Student: The target is a DUF1266 domain-containing protein from Enterococcaceae: MIEEILSFALLAELELLTKSTYLEKLDSYFITNSNNDLLLELEFMYENTNDAINKIFNSYFDNLDLQLFGKLLFQNIESIYLSNEFTINEFAQKMYLLWNLYIPYPINEKEPFWTLSYADDCLSYGDEKQTRFLYEKTFNYYH

The starting nanobody, numbered sequentially along its chain, is: QVQLQESGGGLVQAGGSLRLSCAASGNTSSIKAMGWYRQAPGKEREFVAAIANNGTTAYADSVKGRFTISRDNAKNTVYLQMNSLKPEDTAVYYCASPRGIYWGQGTQVTVSS

Predicted complex (target, then binder):
Amino acid sequence: MIEEILSFALLAELELLTKSTYLEKLDSYFITNSNNDLLLELEFMYENTNDAINKIFNSYFDNLDLQLFGKLLFQNIESIYLSNEFTINEFAQKMYLLWNLYIPYPINEKEPFWTLSYADDCLSYGDEKQTRFLYEKTFNYYH
Amino acid sequence: QVQLQESGGGLVQAGGSLRLSCAASGNTSSIKAMGWYRQAPGKEREFVAAIANNGTTAYADSVKGRFTISRDNAKNTVYLQMNSLKPEDTAVYYCASPRGIYWGQGTQVTVSS
Repeated sequence: MIEEILSFALLAELELLTKSTYLEKLDSYFITNSNNDLLLELEFMYENTNDAINKIFNSYFDNLDLQLFGKLLFQNIESIYLSNEFTINEFAQKMYLLWNLYIPYPINEKEPFWTLSYADDCLSYGDEKQTRFLYEKTFNYYH
Repeated sequence: QVQLQESGGGLVQAGGSLRLSCAASGNTSSIKAMGWYRQAPGKEREFVAAIANNGTTAYADSVKGRFTISRDNAKNTVYLQMNSLKPEDTAVYYCASPRGIYWGQGTQVTVSS
């Protein structure tokens, strides 16, 4: 539950999905879990996905299933990558923000999250082929 | 359509108390919770407290232990008891449904030092 909500909040904050898509997912969980005080608070954060991300990490940092969270997050990111909706430079900017700004230390230094930083470095040197290989390696980690 | 009407705002000294009310009217059957936002001058609107229809409550960290949200289902009214008020609690307080789909016009709370 929480891992999926966090994944959608991150995707919405990065503008990889709409905020309405995140809110629909949150509503679906709240309807069946209305006794959960975190979900109630998230319902009142509305479109403030940055606050939602911070609240979830602060509340669940030691209890978050990182394998499940990463799997859910990167399944959606892989689908978006394969759709070719974004140029490689636009996509890389979003992956760098995910790694640098939104996933807190020390989670962002764990495999495969740290690979997003390396992929961005490769692109900054003009090695798009290596950048794409590293993203695809990141996605395959959860297959 | 749902209409939300706040009342109970005003001027109070630091350390004092106020009780806000929010009456809901119209087609309220679709509302699963009610709550409060506040907006101070020059700041973004922030969550304060919420109560679900089943009595579950949530509070912002800045108000925990000082504010208590409650409801009267027969009156479709939600109350915010604000104790130990501080100057930083000065804001316009808005009653709202989840996601801000419905909300009121606001009531001013001013806490003087």

Tutor: All the structures and binding outcomes we discuss are computed predictions, not laboratory measurements.

Student: The first design changes the binder's Met34 to His in CDR1 and Ala50 to Val in CDR2. Met34 grazes target Phe44, while Ala50 rests against target Leu40 and Phe44. Does this make predicted binding less effective?

Tutor: Yes, far less effective in the prediction, with no reliable bound arrangement. Valine may crowd the interface, or histidine may disturb the nanobody's core. The starting sequence remains our working design.

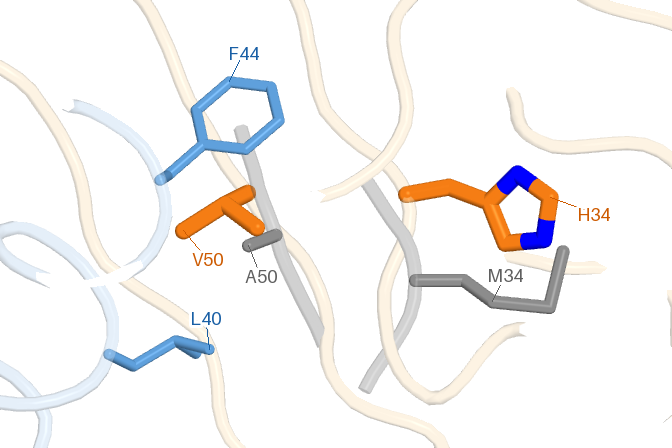
Ala50 to Val and Met34 to His beside target Leu40 and Phe44, with old side chains gray, new ones orange and target residues blue. Only one of the repeated predictions is pictured each time, with dashes for its possible hydrogen bonds; a bond that most other predictions lack is treated as absent in the text.

Student: In CDR3, Ser97 skims target Phe44 and Pro98 packs against it. Is Ser97 to Asp with Pro98 to Glu expected to bind less well?

Tutor: No, better binding is predicted, and both carry forward. Glu98 still meets Phe44, and Asp97 makes a backbone hydrogen bond to target Tyr46, which binder Tyr37 and Trp103 now touch. Engaging Tyr46 may outweigh binder Arg99's lost contacts with target Leu23 and Glu43, though neither mutation can take sole credit.

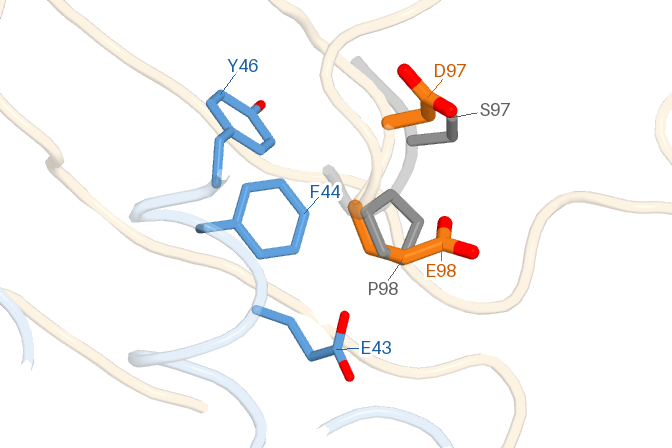
Ser97 to Asp and Pro98 to Glu, with target Glu43, Phe44 and Tyr46.

Student: Ala58 in CDR2 touches target Asp37, Leu40 and Glu41. Is Ala58 to Val an upgrade or a downgrade?

Tutor: A predicted upgrade, so it joins the working design. Valine lies against Asp37 and Leu40, while binder Lys32 gains target Phe30 and binder Phe47 loses Glu41. The larger nonpolar side chain probably covers Leu40 better.

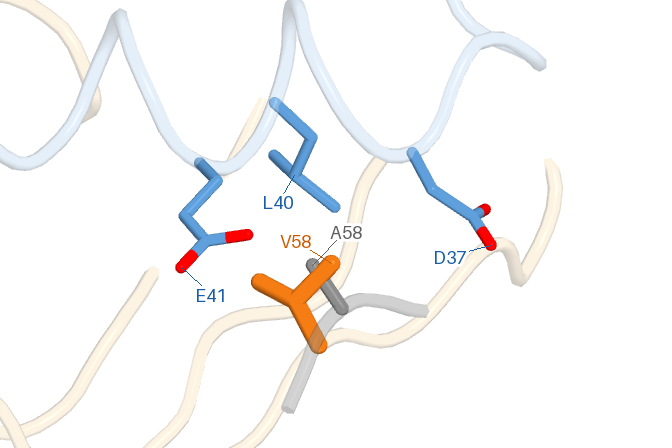
Ala58 to Val, with target Asp37, Leu40 and Glu41.

Student: Gly35 in CDR1 only brushes target Phe44. Is Gly35 to Phe predicted to make the binder less effective?

Tutor: Yes, predicted binding is far weaker, so glycine stays. No convincing complex emerges, perhaps because there is no room for another ring beside Phe44.

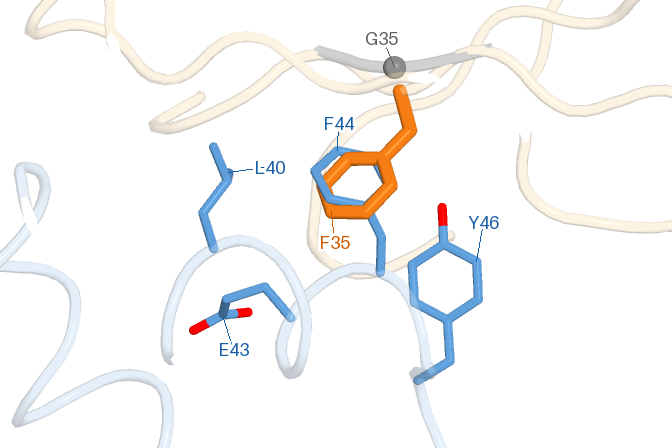
Gly35 to Phe, overlaid on the working design's pose, with target Leu40, Glu43, Phe44 and Tyr46.

Student: Thr56 in CDR2 leans on target Asn35. Would Thr56 to Arg be expected to bind less well?

Tutor: Yes, predicted binding is weaker, and we keep threonine. Arginine retains that contact, hydrogen bonds to Asn35's backbone and forms a salt bridge with target Asp37, so the contacts don't explain the loss. Immobilizing a long, well-hydrated side chain may cost more than it returns.

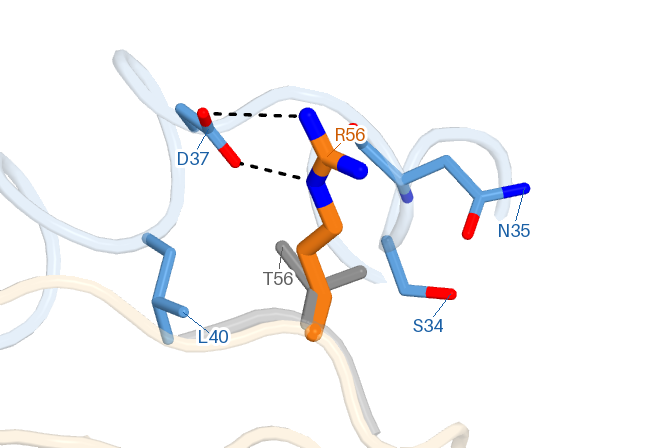
Thr56 to Arg, with target Ser34, Asn35, Asp37 and Leu40.

Student: Binder Ala96 in CDR3 scarcely reaches target Phe44 and Tyr46, while Glu98 sits against target Glu43 and Phe44. Is Ala96 to Ile with Glu98 to Trp an upgrade or a downgrade?

Tutor: An upgrade, as modelled, and both enter the working design. Ile96 packs against Phe44 and Tyr46, and Trp98 spreads across target Asp27, Phe30, Ile31, Glu43 and Phe44. Its broad ring plausibly suits this partly nonpolar helical surface better than a negative charge near acidic residues, but this design alone cannot separate the two mutations.

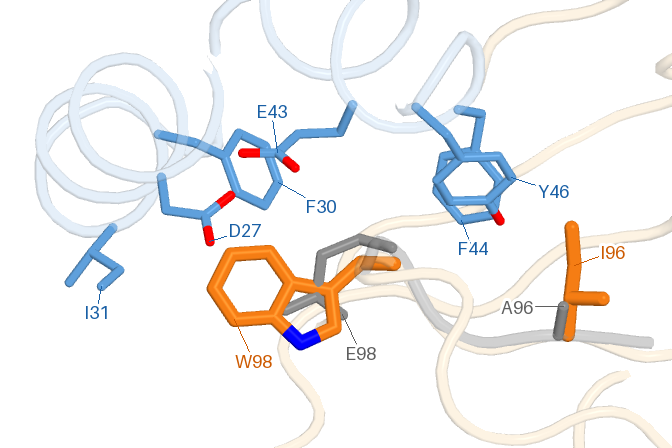
Ala96 to Ile and Glu98 to Trp, with target Asp27, Phe30, Ile31, Glu43, Phe44 and Tyr46.

Student: Binder Thr56 now touches target Asn35, Asp37 and Leu40, and Trp98 covers that helical patch. Does Thr56 to Val with Trp98 to Thr impair predicted binding?

Tutor: Yes, severely in the prediction, so neither is kept. The binder has no dependable placement. Threonine is probably too small to replace the ring, though losing the hydroxyl at 56 could contribute.

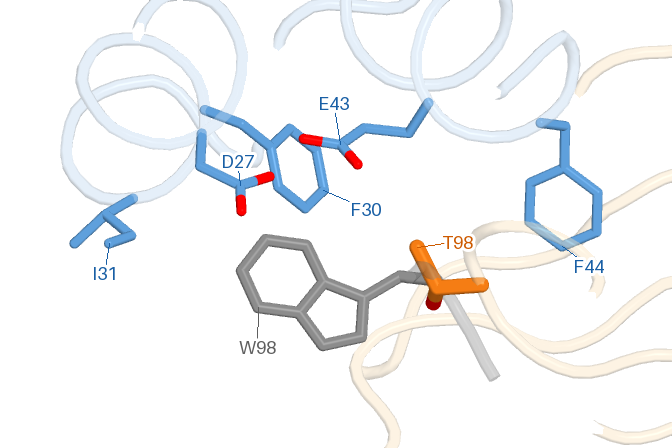
Trp98 to Thr, with target Phe30, Ile31 and Phe44.

Student: Arg99 in CDR3 forms a salt bridge with target Asp27. Is Arg99 to Lys expected to bind less well than the working design?

Tutor: No, comparable binding is predicted, and arginine stays. Lysine makes the same salt bridge, suggesting that either positive side chain serves.

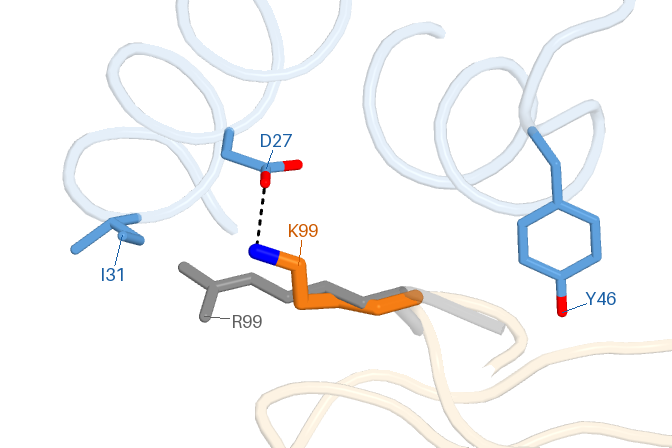
Arg99 to Lys, with target Asp27, Ile31 and Tyr46.

Student: Binder Gly35 lightly touches target Phe44, and Asn54 in CDR2 hydrogen bonds to target Ser34. Is Gly35 to Asp with Asn54 to Leu a step up or down?

Tutor: A large predicted step down, and both are dropped. No trustworthy complex is found. Aspartate may bury a charge in a tight space, and leucine's side chain cannot hydrogen bond; either could be responsible.

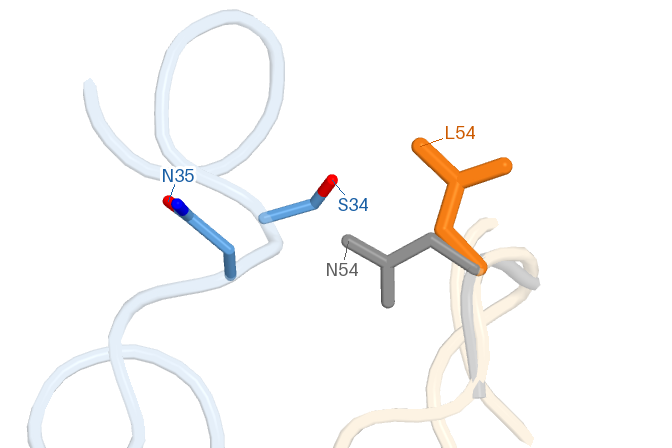
Asn54 to Leu, overlaid on the working design's pose, with target Ser34 and Asn35.

Student: Take Asn54 to Ile with Arg99 to Tyr, where the old residues pair with target Ser34 and Asp27 respectively. Is the binder predicted to be less effective?

Tutor: Yes, computed binding is weaker, so the working design stands. Ile54 rests against target Ser34 and Asn35, while Tyr99 hardly reaches target Asp27 and Tyr46. The new packing apparently fails to repay a lost hydrogen bond and salt bridge.

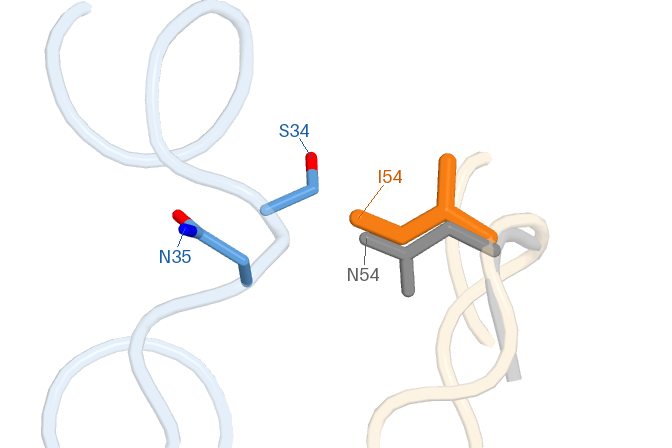
Asn54 to Ile, with target Ser34 and Asn35.

Student: Ala33 in CDR1 contacts target Phe30 and Phe44, and binder Ile96 contacts target Phe44 and Tyr46. Is Ala33 to Ile with Ile96 to Met expected to bind less well?

Tutor: Yes, much poorer binding is expected, and neither carries forward. With the binder's placement uncertain, I can only suggest that added bulk or altered shape spoils the fit around Phe44.

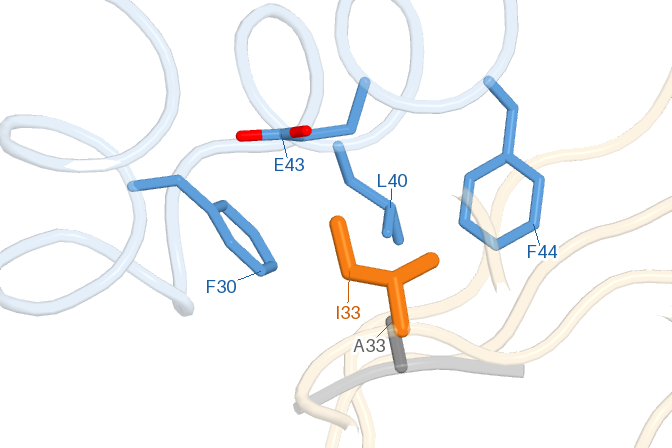
Ala33 to Ile, overlaid on the working design's pose, with target Phe30, Leu40, Glu43 and Phe44.

Student: What about Asn54 to Phe with Trp98 to Ala, changing the partners of target Ser34 and the patch around target Phe30? Upgrade or downgrade?

Tutor: A large predicted downgrade, so we keep neither. Phe54 touches Ser34 without the hydrogen bond, and Ala98 reaches only target Phe44. Uncovering the patch is a likely cause, although the lost bond may matter too.

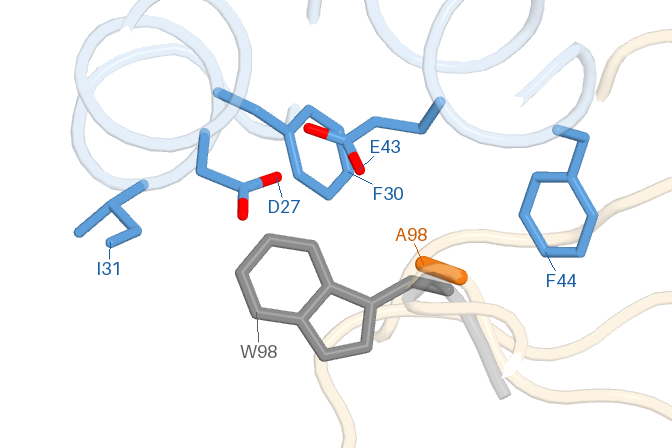
Trp98 to Ala, with target Phe30, Ile31 and Phe44.

Student: Binder Trp98 lies on that patch, and Arg99 pairs with target Asp27. Does Trp98 to Arg with Arg99 to His weaken predicted binding?

Tutor: Yes, greatly, as modelled, and both are set aside. Yet Arg98 forms salt bridges with target Asp27 and Glu43 and touches target Phe30 and Phe44, while His99 hydrogen bonds to Asp27. Charge pairing here seems a poor substitute for a broad aromatic face, though histidine may share the blame.

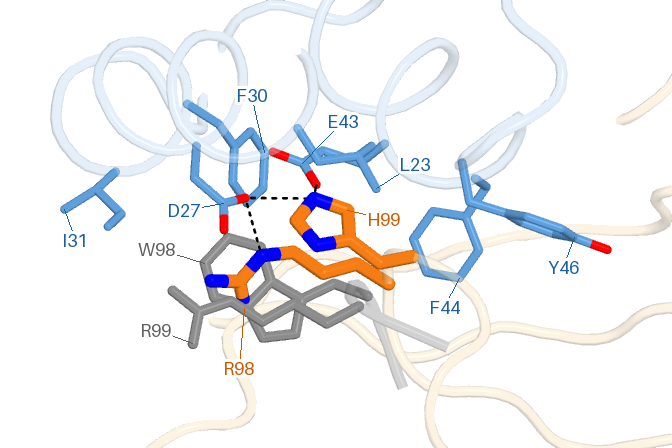
Trp98 to Arg and Arg99 to His, with target Asp27, Phe30, Glu43 and Phe44.

Student: Binder Val58 now meets target Asp37, Leu40 and Glu41, and Trp98 spans the same helical patch. Is Val58 to Ala with Trp98 to Gly expected to bind less well?

Tutor: Yes, predicted binding is far weaker, and neither is retained. The complex cannot be placed with confidence. Glycine has no side chain to cover the patch, and alanine undoes the earlier gain at 58, so both probably contribute.

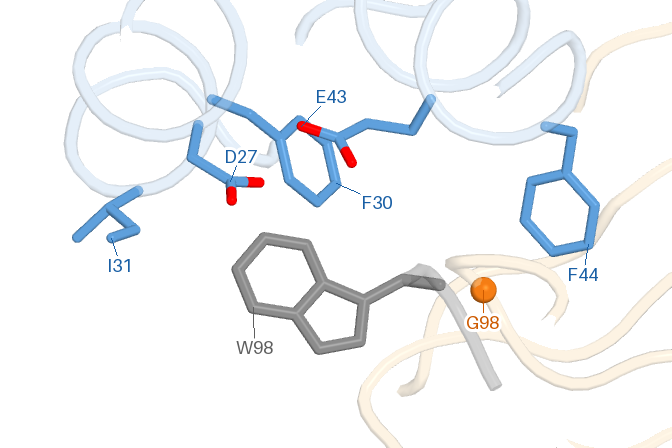
Trp98 to Gly, with target Phe30, Ile31 and Phe44.

Student: Binder Met34 makes only glancing contact with target Phe44. Is Met34 to Leu an upgrade or a downgrade?

Tutor: Neither; the prediction is a sideways move, and methionine stays. Leucine's contact is just as marginal. This position usually faces a nanobody's core, where either nonpolar residue probably fits.

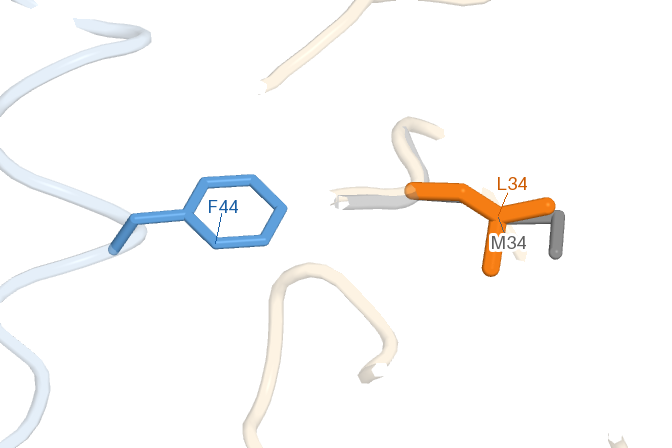
Met34 to Leu, with target Phe44.

Student: Binder Ile96 sits against target Phe44 and Tyr46. Does reverting Ile96 to Ala make predicted binding less effective?

Tutor: No, it is about equally effective as modelled, and isoleucine stays. Alanine largely gives up those contacts, but binder Tyr37 regains its packing against Phe44 and binder Trp103 regains Tyr46, perhaps compensating. This points to Trp98 as the source of the gain when it arrives alongside Ile96.

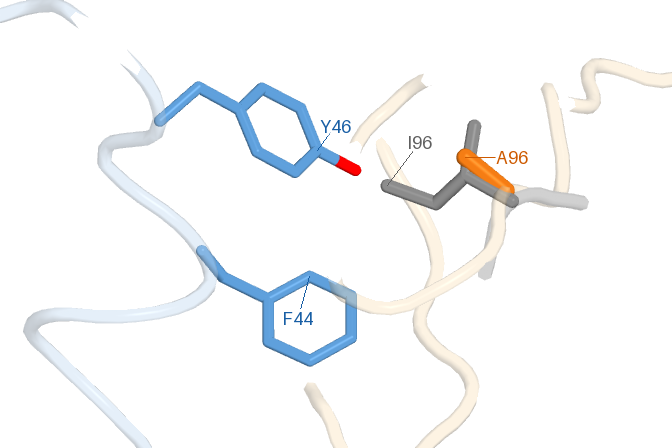
Ile96 to Ala, with target Phe44 and Tyr46.

Student: Binder Gly35 just grazes target Phe44, and Asp97 has a backbone hydrogen bond to target Tyr46. Is Gly35 to Ala with Asp97 to Glu expected to bind less well?

Tutor: Yes, predicted binding is much weaker, so neither is adopted. Ala35 packs against Phe44 and Glu97 keeps the bond, but binder Tyr37 loses Tyr46. These contacts hardly explain so large a drop. Even a methyl at 35 may shift the fit, or the longer glutamate may unsettle CDR3.

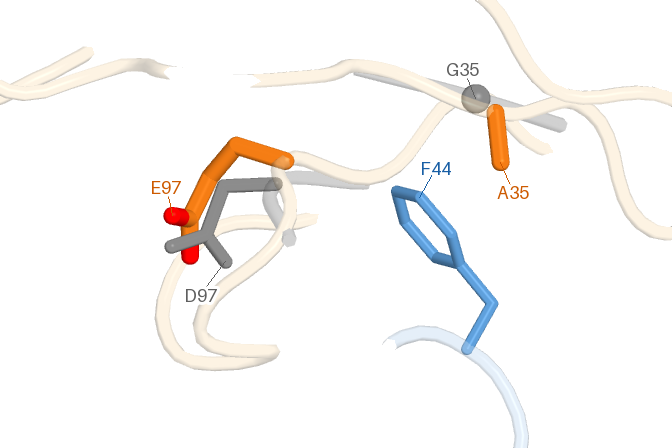
Gly35 to Ala and Asp97 to Glu, with target Phe44.

Student: Which design is best overall?

Tutor: The one carrying Ala58 to Val, Ala96 to Ile, Ser97 to Asp and Pro98 to Trp: QVQLQESGGGLVQAGGSLRLSCAASGNTSSIKAMGWYRQAPGKEREFVAAIANNGTTVYADSVKGRFTISRDNAKNTVYLQMNSLKPEDTAVYYCIDWRGIYWGQGTQVTVSS

It is predicted to bind far better than the start, with a confidently modelled interface.

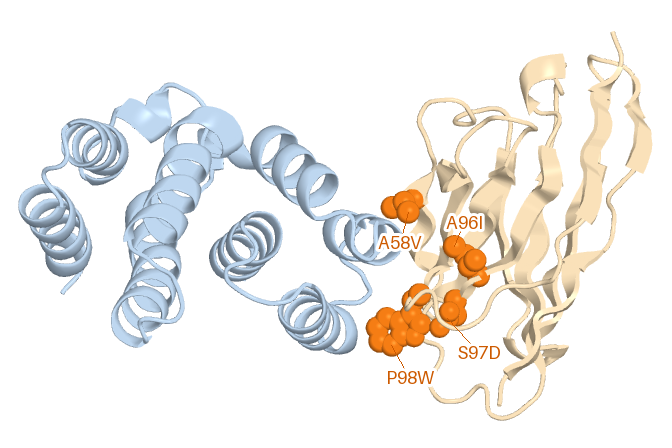
The whole final complex, with the target pale blue, the binder pale orange and side chains that differ from the start as orange spheres.

Student: So what does this target want from a binder?

Tutor: The predictions favor a close nonpolar fit around target Phe44 and Leu40, supplied by binder Ala33, Phe47, Ala50, Ala52 and Val58. They also favor a broad aromatic side chain at 98, where tryptophan extends to target Phe30 and Ile31. Binder position 96 accepts isoleucine or alanine, and 34 accepts methionine or leucine.

Around that center, the favored designs keep a positive charge at 99 for target Asp27, binder Asn54 for target Ser34, and compact Thr56. Binder Tyr37 hydrogen bonds to the backbone of target Phe44, and Asp97 makes its backbone bond with target Tyr46.

The predictions argue against arginine at 56 and, mostly through paired mutations, against replacing Gly35 or Trp98 or enlarging Ala33 or Ala50. On this surface, extra salt bridges do not guarantee better predicted binding, and shape seems to count for more.